Biochemist: Our target is a putative NrdI-like protein from Streptococcus pneumoniae.

Its sequence is: MKTISLVYISLSGNTESFVTRLKDYLLSQYKRIEVQKIHIKDLVKEGKNFYEMDHPYVAFLPTYLEGGNGVDNGDVEILTTPVGDFIAYGNNASKCFGVVGSGNRNFNNQYCLTAKQYSQRFGFPVLADFEMRGMLEDIKHVAAIIADLYELEKEN

The starting design is a 64-residue minibinder: MSKKLTKQQKQERALQGYHSIVDILEQAGIKLKKQDIDPKFNKEYAKFIKELKKIGDKLDKKVQ

Folding the sequences together gives this model.
């Protein structure tokens, strides 16, 4: 039994939609797996303490920025900073396989910039990116990456 | 070579445009809320954005 943990924050519903469909897709394609969704906003909203992960996870980050132009490091993360706080807690950064970024290409150079900022801050890779809620092809792409990272076995 | 889109992919791409526009409007609302000029307007604007998201959700469910 392998436990896949999807750590995320969702403010507009887009990331929640993606992560839910990704979980369902993984469960349909691979055997002897468990998929956990960890919504960081729920932890903060409920006043729960952060905790140390005891197994690897993948982080999912939408992009909300203030200031800057996407080029010269003036872009400031807003609204999603509790995810960074969770990753920085204890040894959680060492357990993160990487981050999947999401954004809106209408914001040009700022597209998925928060994910790139996390990759620079914590040293793990940006694994993939998608726009808004993601399409089925985005789900399949990210699922394949996760299957490789966790060394999953296909159903039957 | 060229790749032919499925029915579902065409529908998903069309709806992607809707979601992108709603996101632009939502981020404008976040900016207004931060300025804290008119809290009553900000509350109504947030309700408007919530309604747009519900419409998007209904359309997403119709994609095969």
């Amino acid at each position: 039994m392998k436990t896949i943990s999807l750590v995320y924050i969702s403010l507009s519903g887009n990331t929640e939609s993606f992560v839910t469909r990704l979980k369902d897709y993984l469960l349909s394609q691979y055997k002897r797996i468990e998929v956990q969704k960890i919504h960081i906003k729920d932890l903060v909203k409920e006043g729960k303490n952060f905790y140390e992960m005891d197994h690897p996870y993948v982080a999912f980050l939408p992009t909300y920025l203030e200031g800057g132009n996407g080029v010269d490091n003036g872009d400031v993360e807003i609204l999603t900073t509790p995810v960074g706080d969770f990753i920085a807690y204890g040894n959680n950064a060492s357990k993160c396989f990487g981050v999947v970024g999401s954004g809106n290409r209408n914001f040009n150079n700022q597209y998925c910039l928060t994910a790139k900022q996390y990759s620079q801050r914590f040293g793990f890779p940006v694994l993939a990116d998608f726009e808004m809620r993601g399409m089925l092809e985005d789900i399949k792409h990210v699922a394949a990456i996760i299957a490789d990272l966790y060394e999953l076995e296909k159903e039957n | 070579m060229s790749k032919k889109l499925t029915k579902q992919q065409k529908q998903e791409r069309a709806l992607q445009g809707y979601h992108s526009i709603v996101d632009i409007l939502e981020q404008a609302g976040i900016k207004l809320k931060k300025q804290d000029i008119d809290p009553k307007f900000n509350k109504e604007y947030a309700k408007f954005i919530k309604e747009l998201k519900k419409i998007g959700d209904k359309l997403d469910k119709k994609v095969q």

What does the site look like?

Structural biologist: It is mostly loops, where the target presents hydrophobic side chains such as Y64, F107, M132 and M135 beside polar N104 and charged R133. The binder's first helix runs along them, and its second reaches target S12 and R133. All structures and binding changes here are computed predictions, unconfirmed by measurement.

Biochemist: What happens to binding when the binder carries Q16->R?

Structural biologist: It is predicted to deteriorate sharply. Binder Q16 hydrogen-bonds to the backbone of target E131 and rests against E131 and M132. Arginine may be too long for that arrangement, but it yields no reliable pose to inspect.

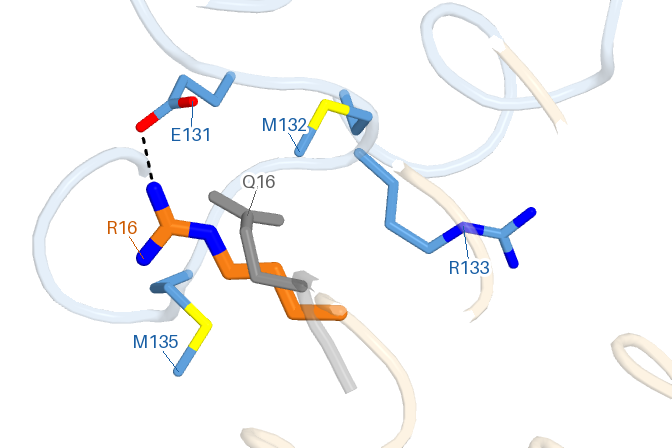
Q16->R near target E131, M132, R133 and M135, with the old side chain gray, the new one orange and target residues blue. Each close-up shows one of several predicted models, with close polar atoms joined by dashes; some don't hold up in repeat predictions, and the text doesn't count them.

Biochemist: Does I30->H + D57->Y favour or disfavour binding?

Structural biologist: It strongly disfavours predicted binding. Binder I30 sits against target Y64 and L79, while D57, on the second helix, forms a salt bridge with target R133. Losing either the hydrophobic contact or the charge could matter, and the candidate's placement is uncertain.

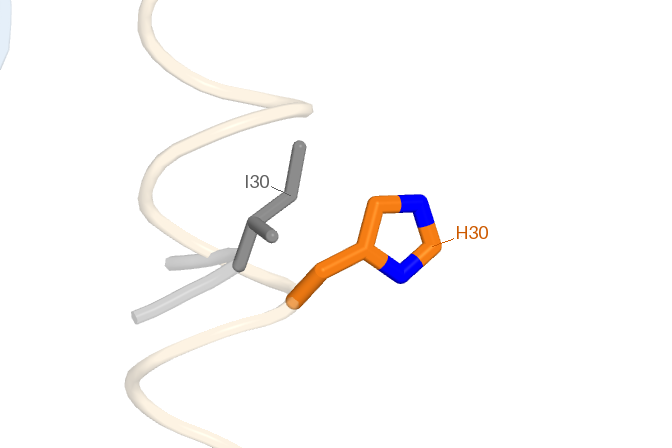
I30->H, with the old binder laid onto the new pose and no target residue close enough to draw.

Biochemist: Is binding preserved with Q16->Y + H19->W?

Structural biologist: No, it is predicted to fall. These first-helix mutations replace the glutamine bonded to target E131 and the histidine lying against target M132 and R133. Without a dependable pose, I cannot separate their effects.

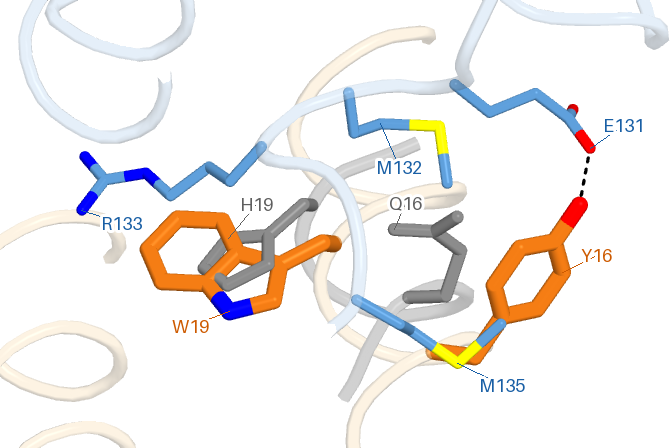
Q16->Y + H19->W near target E131, M132, R133 and M135.

Biochemist: Rate H19->W alone as positive, negative or null for affinity.

Structural biologist: Positive, by prediction, so this becomes the parent sequence. Tryptophan meets the same target residues, M132 and R133, and its broader ring plausibly covers them better. That also points to Q16->Y as the liability in the previous pair.

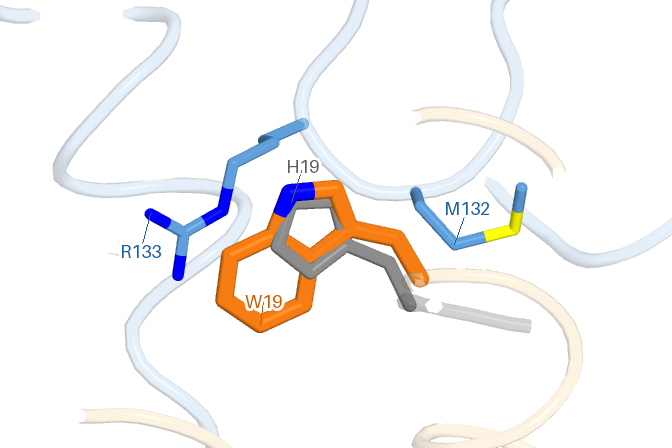
H19->W beside target M132 and R133.

Biochemist: Would you expect D23->L to destabilise the complex?

Structural biologist: Yes, I expect severe destabilisation. Binder D23, on the first helix, hydrogen-bonds to target N104. Leucine's side chain cannot do that, which may be why no convincing pose emerges.

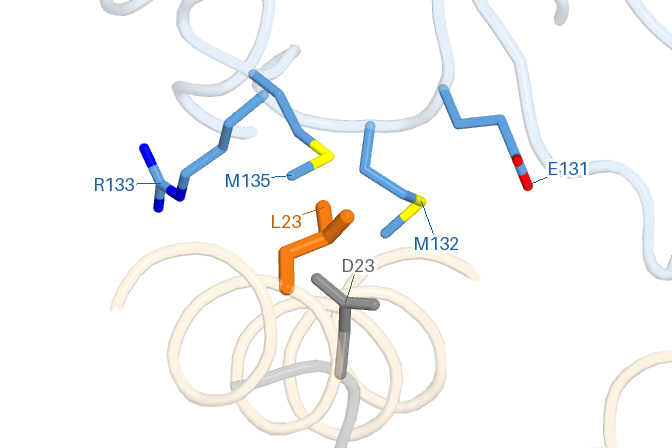
D23->L, with the old binder laid onto the new pose and target E131, M132, R133 and M135 drawn.

Biochemist: Summarise the binding consequence of S20->Y.

Structural biologist: Greatly reduced binding is predicted. In the parent sequence, S20 hydrogen-bonds to target N104 and N106 and touches M132. Tyrosine may fit poorly there, though its modelled position is too uncertain to show why.

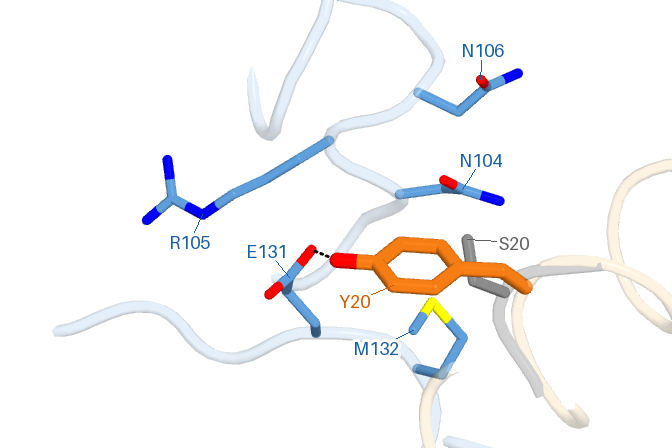
S20->Y among target N104, N106, E131 and M132.

Biochemist: What happens with S20->F + Q64->W?

Structural biologist: Predicted binding stays about level, and neither mutation is kept. Binder F20 retains the backbone hydrogen bond to target N104, trading serine's side-chain bonds for packing against N104 and N106. At the binder's end, W64 leans on target R21, which glutamine only grazes. Unless W64 compensates, bulk alone does not explain the tyrosine result.

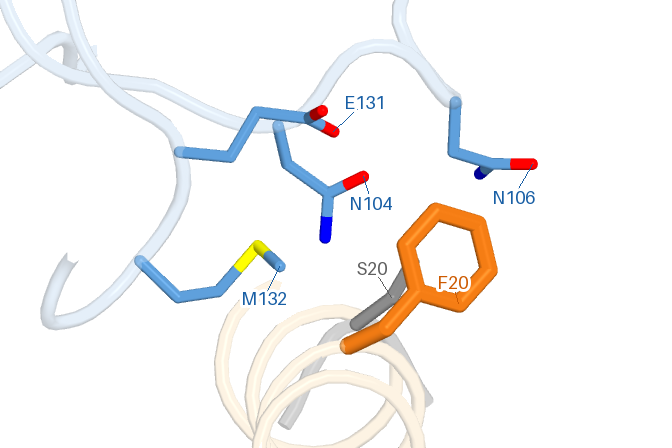
S20->F among target N104, N106, E131 and M132.

Biochemist: Comment on whether Q16->R + W19->F favours binding.

Structural biologist: It heavily disfavours binding in the prediction, leaving no trustworthy pose. The glutamine bonded to target E131 goes, and the ring against target M132 and R133 shrinks. Arginine is my suspect, given its earlier result alone.

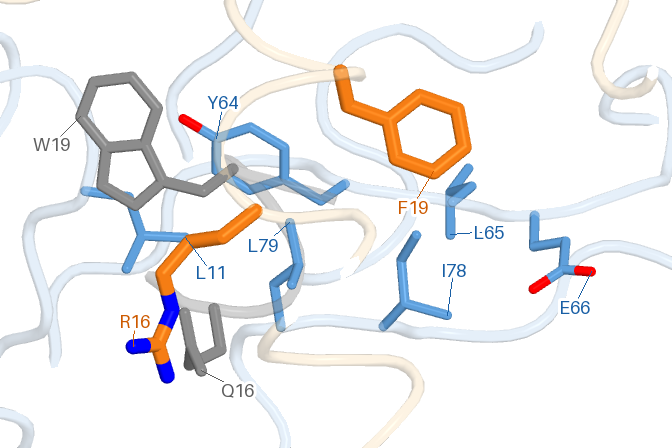
Q16->R + W19->F, with the old binder laid onto the new pose and target L11, Y64, E66 and L79 among those drawn.

Biochemist: Is binding preserved in the D60->Y candidate?

Structural biologist: Yes, essentially preserved in the model, and the parent sequence stands. The second helix loses a salt bridge to target R133, and tyrosine merely brushes target R21. That bridge may be dispensable, or a new hydrogen bond from binder Q9 to target E137 may offset it.

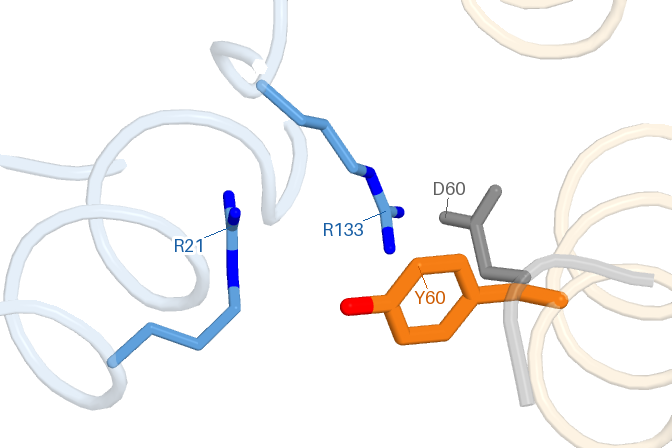
D60->Y with target R21 and R133.

Biochemist: How do you rate R13->K + K53->Q for affinity?

Structural biologist: Positive, as computed, and both join W19 in the parent sequence. On the first helix, K13 settles against target M135, which arginine hardly reaches. On the second, Q53 gives up lysine's hydrogen bond to the backbone of target S12, while binder E26 gains a bond to that serine. Either mutation could be responsible.

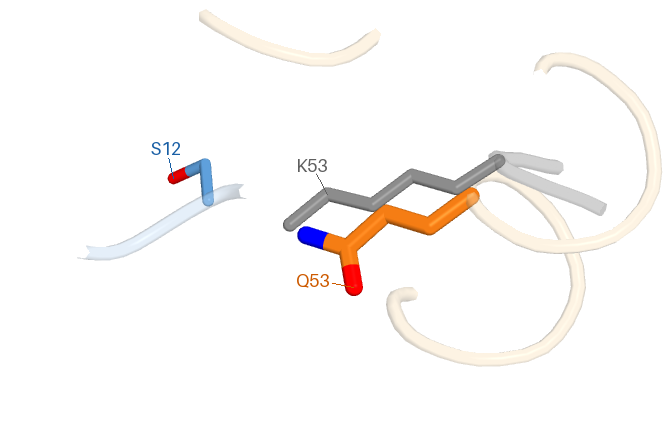
K53->Q beside target S12.

Biochemist: Would you expect W19->F alone to destabilise the complex?

Structural biologist: No, I expect slight stabilisation, and F19 is carried forward. The smaller ring still lies against target M132 and R133. Binder S20 regains hydrogen bonds to target N104 and N106, and binder E26 switches from target S12 to Y64, so perhaps the helix seats a little better.

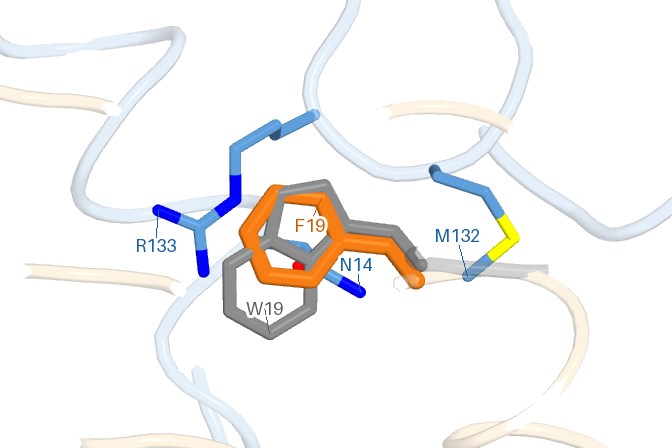
W19->F near target N14, M132 and R133.

Biochemist: Summarise what Q16->R does in this parent sequence.

Structural biologist: Predicted binding is greatly reduced. Arginine loses the bond to the backbone of target E131 and only skims that loop. Binder E12 also loses hold of target M135 and L136, suggesting the disturbance spreads along the helix.

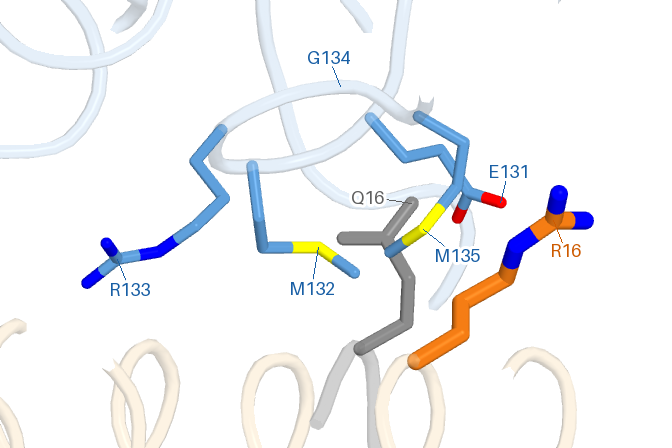
Q16->R beside target residues E131 through M135.

Biochemist: What happens when the binder carries Q16->N?

Structural biologist: Binding is predicted to stay level, so Q16 remains. The shorter amide hydrogen-bonds to the backbone of both target E131 and R133, although binder S20 loses its side-chain bonds. A neutral amide seems to suit this exposed stretch of backbone.

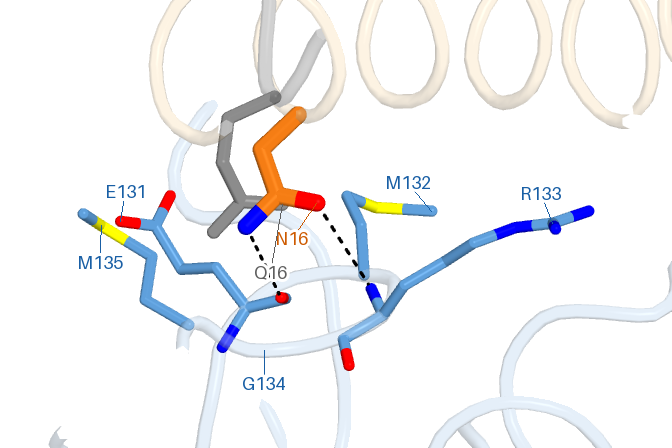
Q16->N beside target residues E131 through M135.

Biochemist: Does E26->S + Q64->D favour or disfavour binding?

Structural biologist: Neither, according to the prediction, and the pair is not kept. Binder E26 hydrogen-bonds to target Y64, and binder Q64 rests on target R21. Neither replacement makes a lasting contact, so those interactions appear to contribute little.

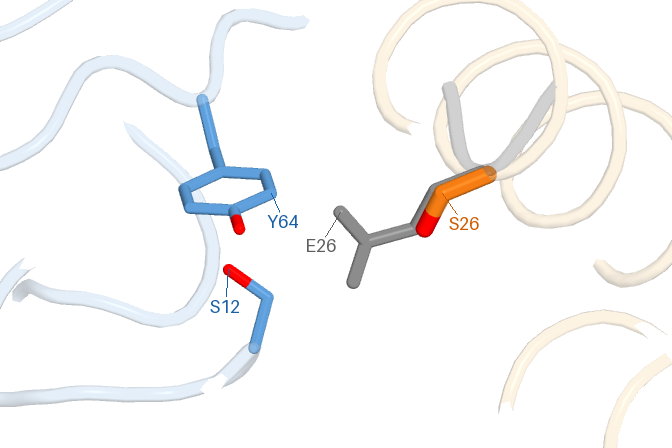
E26->S with target S12 and Y64.

Biochemist: Is binding preserved with F19->G + Q64->D?

Structural biologist: No, it is predicted to drop steeply. Glycine makes a backbone hydrogen bond to target N14 but has no ring to cover M132 and R133, and binder D64 loses touch with target R21. Since the previous candidate tolerates Q64->D, the missing ring is the likelier cause, perhaps alongside glycine's tendency to loosen helices.

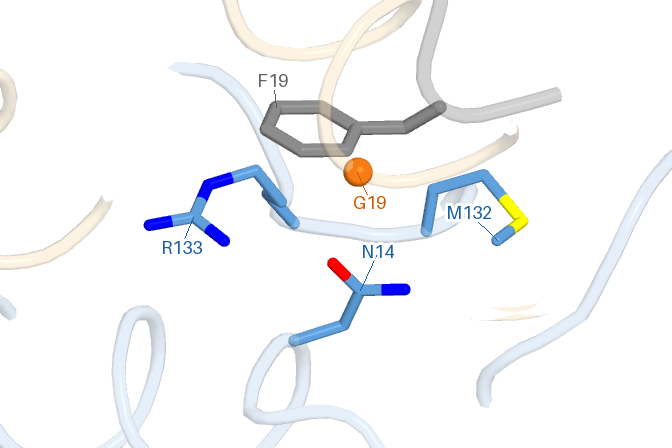
F19->G near target N14, M132 and R133.

Biochemist: Rate S20->L for affinity.

Structural biologist: Null, by prediction, so serine stays. Leucine keeps the backbone bond to target N104 and nestles against N104, E131 and M132. That packing may balance the loss of serine's side-chain bonds and of binder E12's contacts with target M135 and L136.

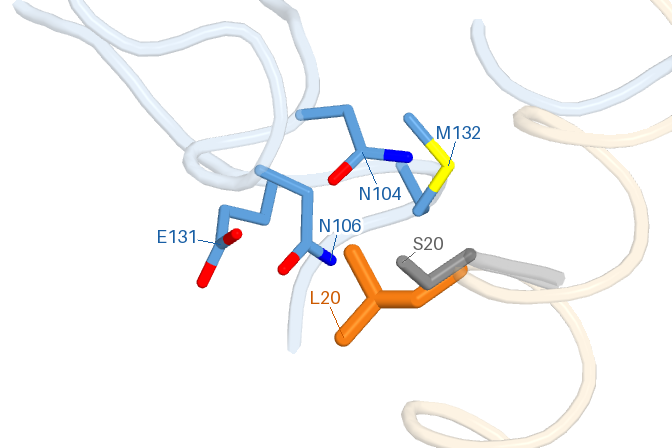
S20->L among target N104, N106, E131 and M132.

Biochemist: Would you expect K13->I to destabilise the complex?

Structural biologist: Yes, the predicted loss is large. Binder K13 lies along target M135, and a shorter, branched side chain may not reproduce that fit. With no credible pose for isoleucine, the contacts cannot settle it.

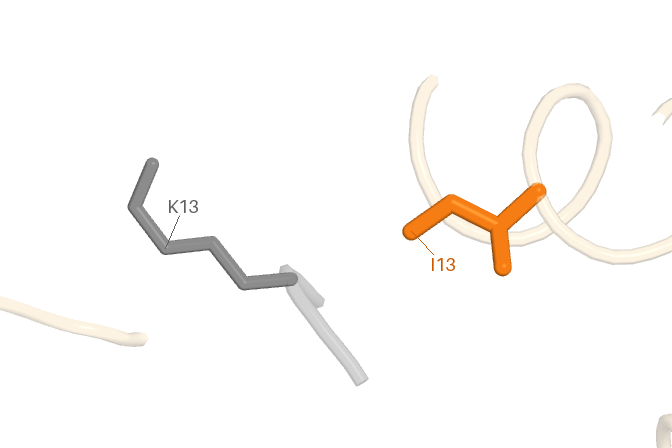
K13->I, with the old binder laid onto the new pose and no target residue near enough to draw.

Biochemist: Summarise the consequence of Q16->F.

Structural biologist: Reduced binding is predicted. The ring presses against target E131 and M132 but cannot make glutamine's hydrogen bond, and binder I24 loses contact with target F107. Packing apparently cannot replace the amide here.

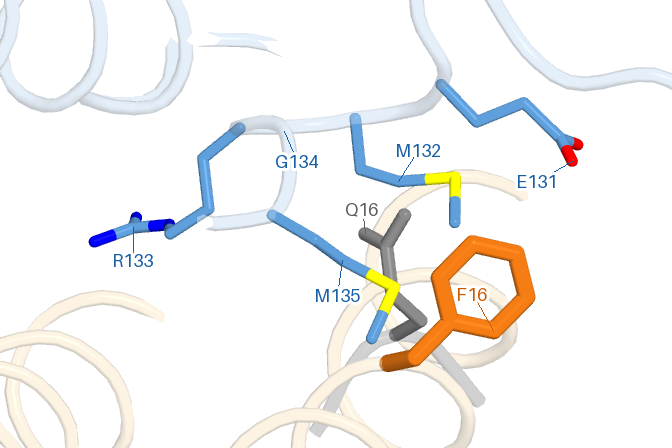
Q16->F beside target residues E131 through M135.

Biochemist: What happens with F19->R + Q53->K?

Structural biologist: Modelled binding deteriorates sharply. Binder R19 puts a positive charge beside target R133 and no longer covers M132, while binder E12 and Q16 lose their bonds to the target backbone. Binder K53 hydrogen-bonds to target S12. Repulsion and lost aromatic packing are plausible causes, though the two mutations are not separated.

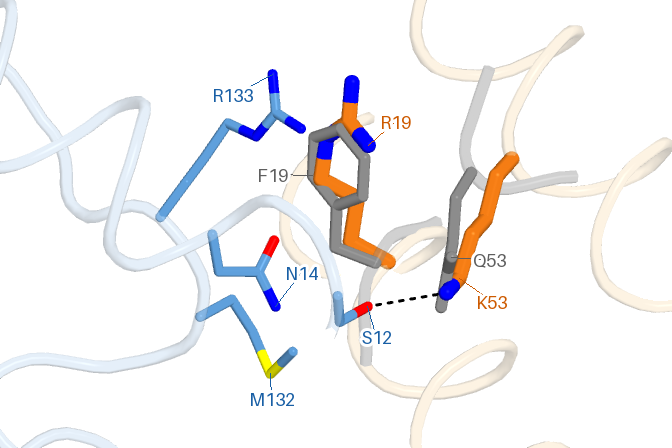
F19->R + Q53->K with target S12, N14, M132 and R133.

Biochemist: Which design comes out best overall?

Structural biologist: The one carrying R13->K + H19->F + K53->Q. It is predicted to bind far better than the start, with moderate confidence in its interface.

Its sequence is: MSKKLTKQQKQEKALQGYFSIVDILEQAGIKLKKQDIDPKFNKEYAKFIKELQKIGDKLDKKVQ

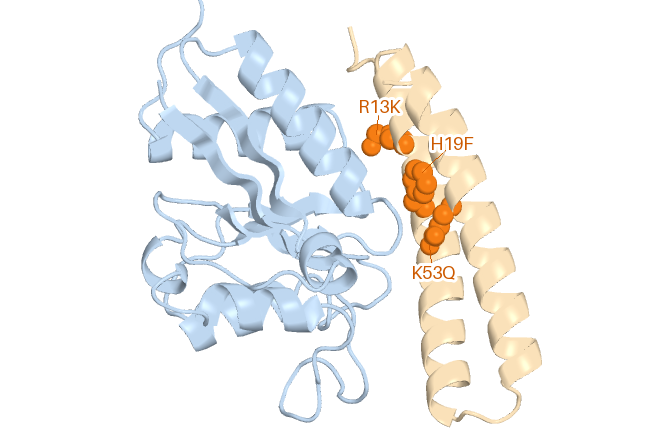
The final complex, with the target pale blue, the binder pale orange and side chains that differ from the start as orange spheres.

Biochemist: So what does this target want from a binder?

Structural biologist: The predictions favour a first helix with an aromatic ring at 19 against target M132 and R133, phenylalanine slightly ahead of tryptophan. They favour glutamine or asparagine at 16, bonding to the backbone of target E131, and aspartate at 23 for target N104. Lysine at 13, against target M135, is favoured together with glutamine at 53. Hydrophobic I30 and acidic D57 on the binder look worth keeping, though they are only changed as a pair.

Binder positions 26, 60 and 64 seem more forgiving, and 20 accepts serine, leucine or, alongside W64, phenylalanine. The predictions argue against arginine or aromatics at 16, isoleucine at 13, tyrosine at 20, leucine at 23 and, on the evidence of paired mutations, glycine or arginine at 19.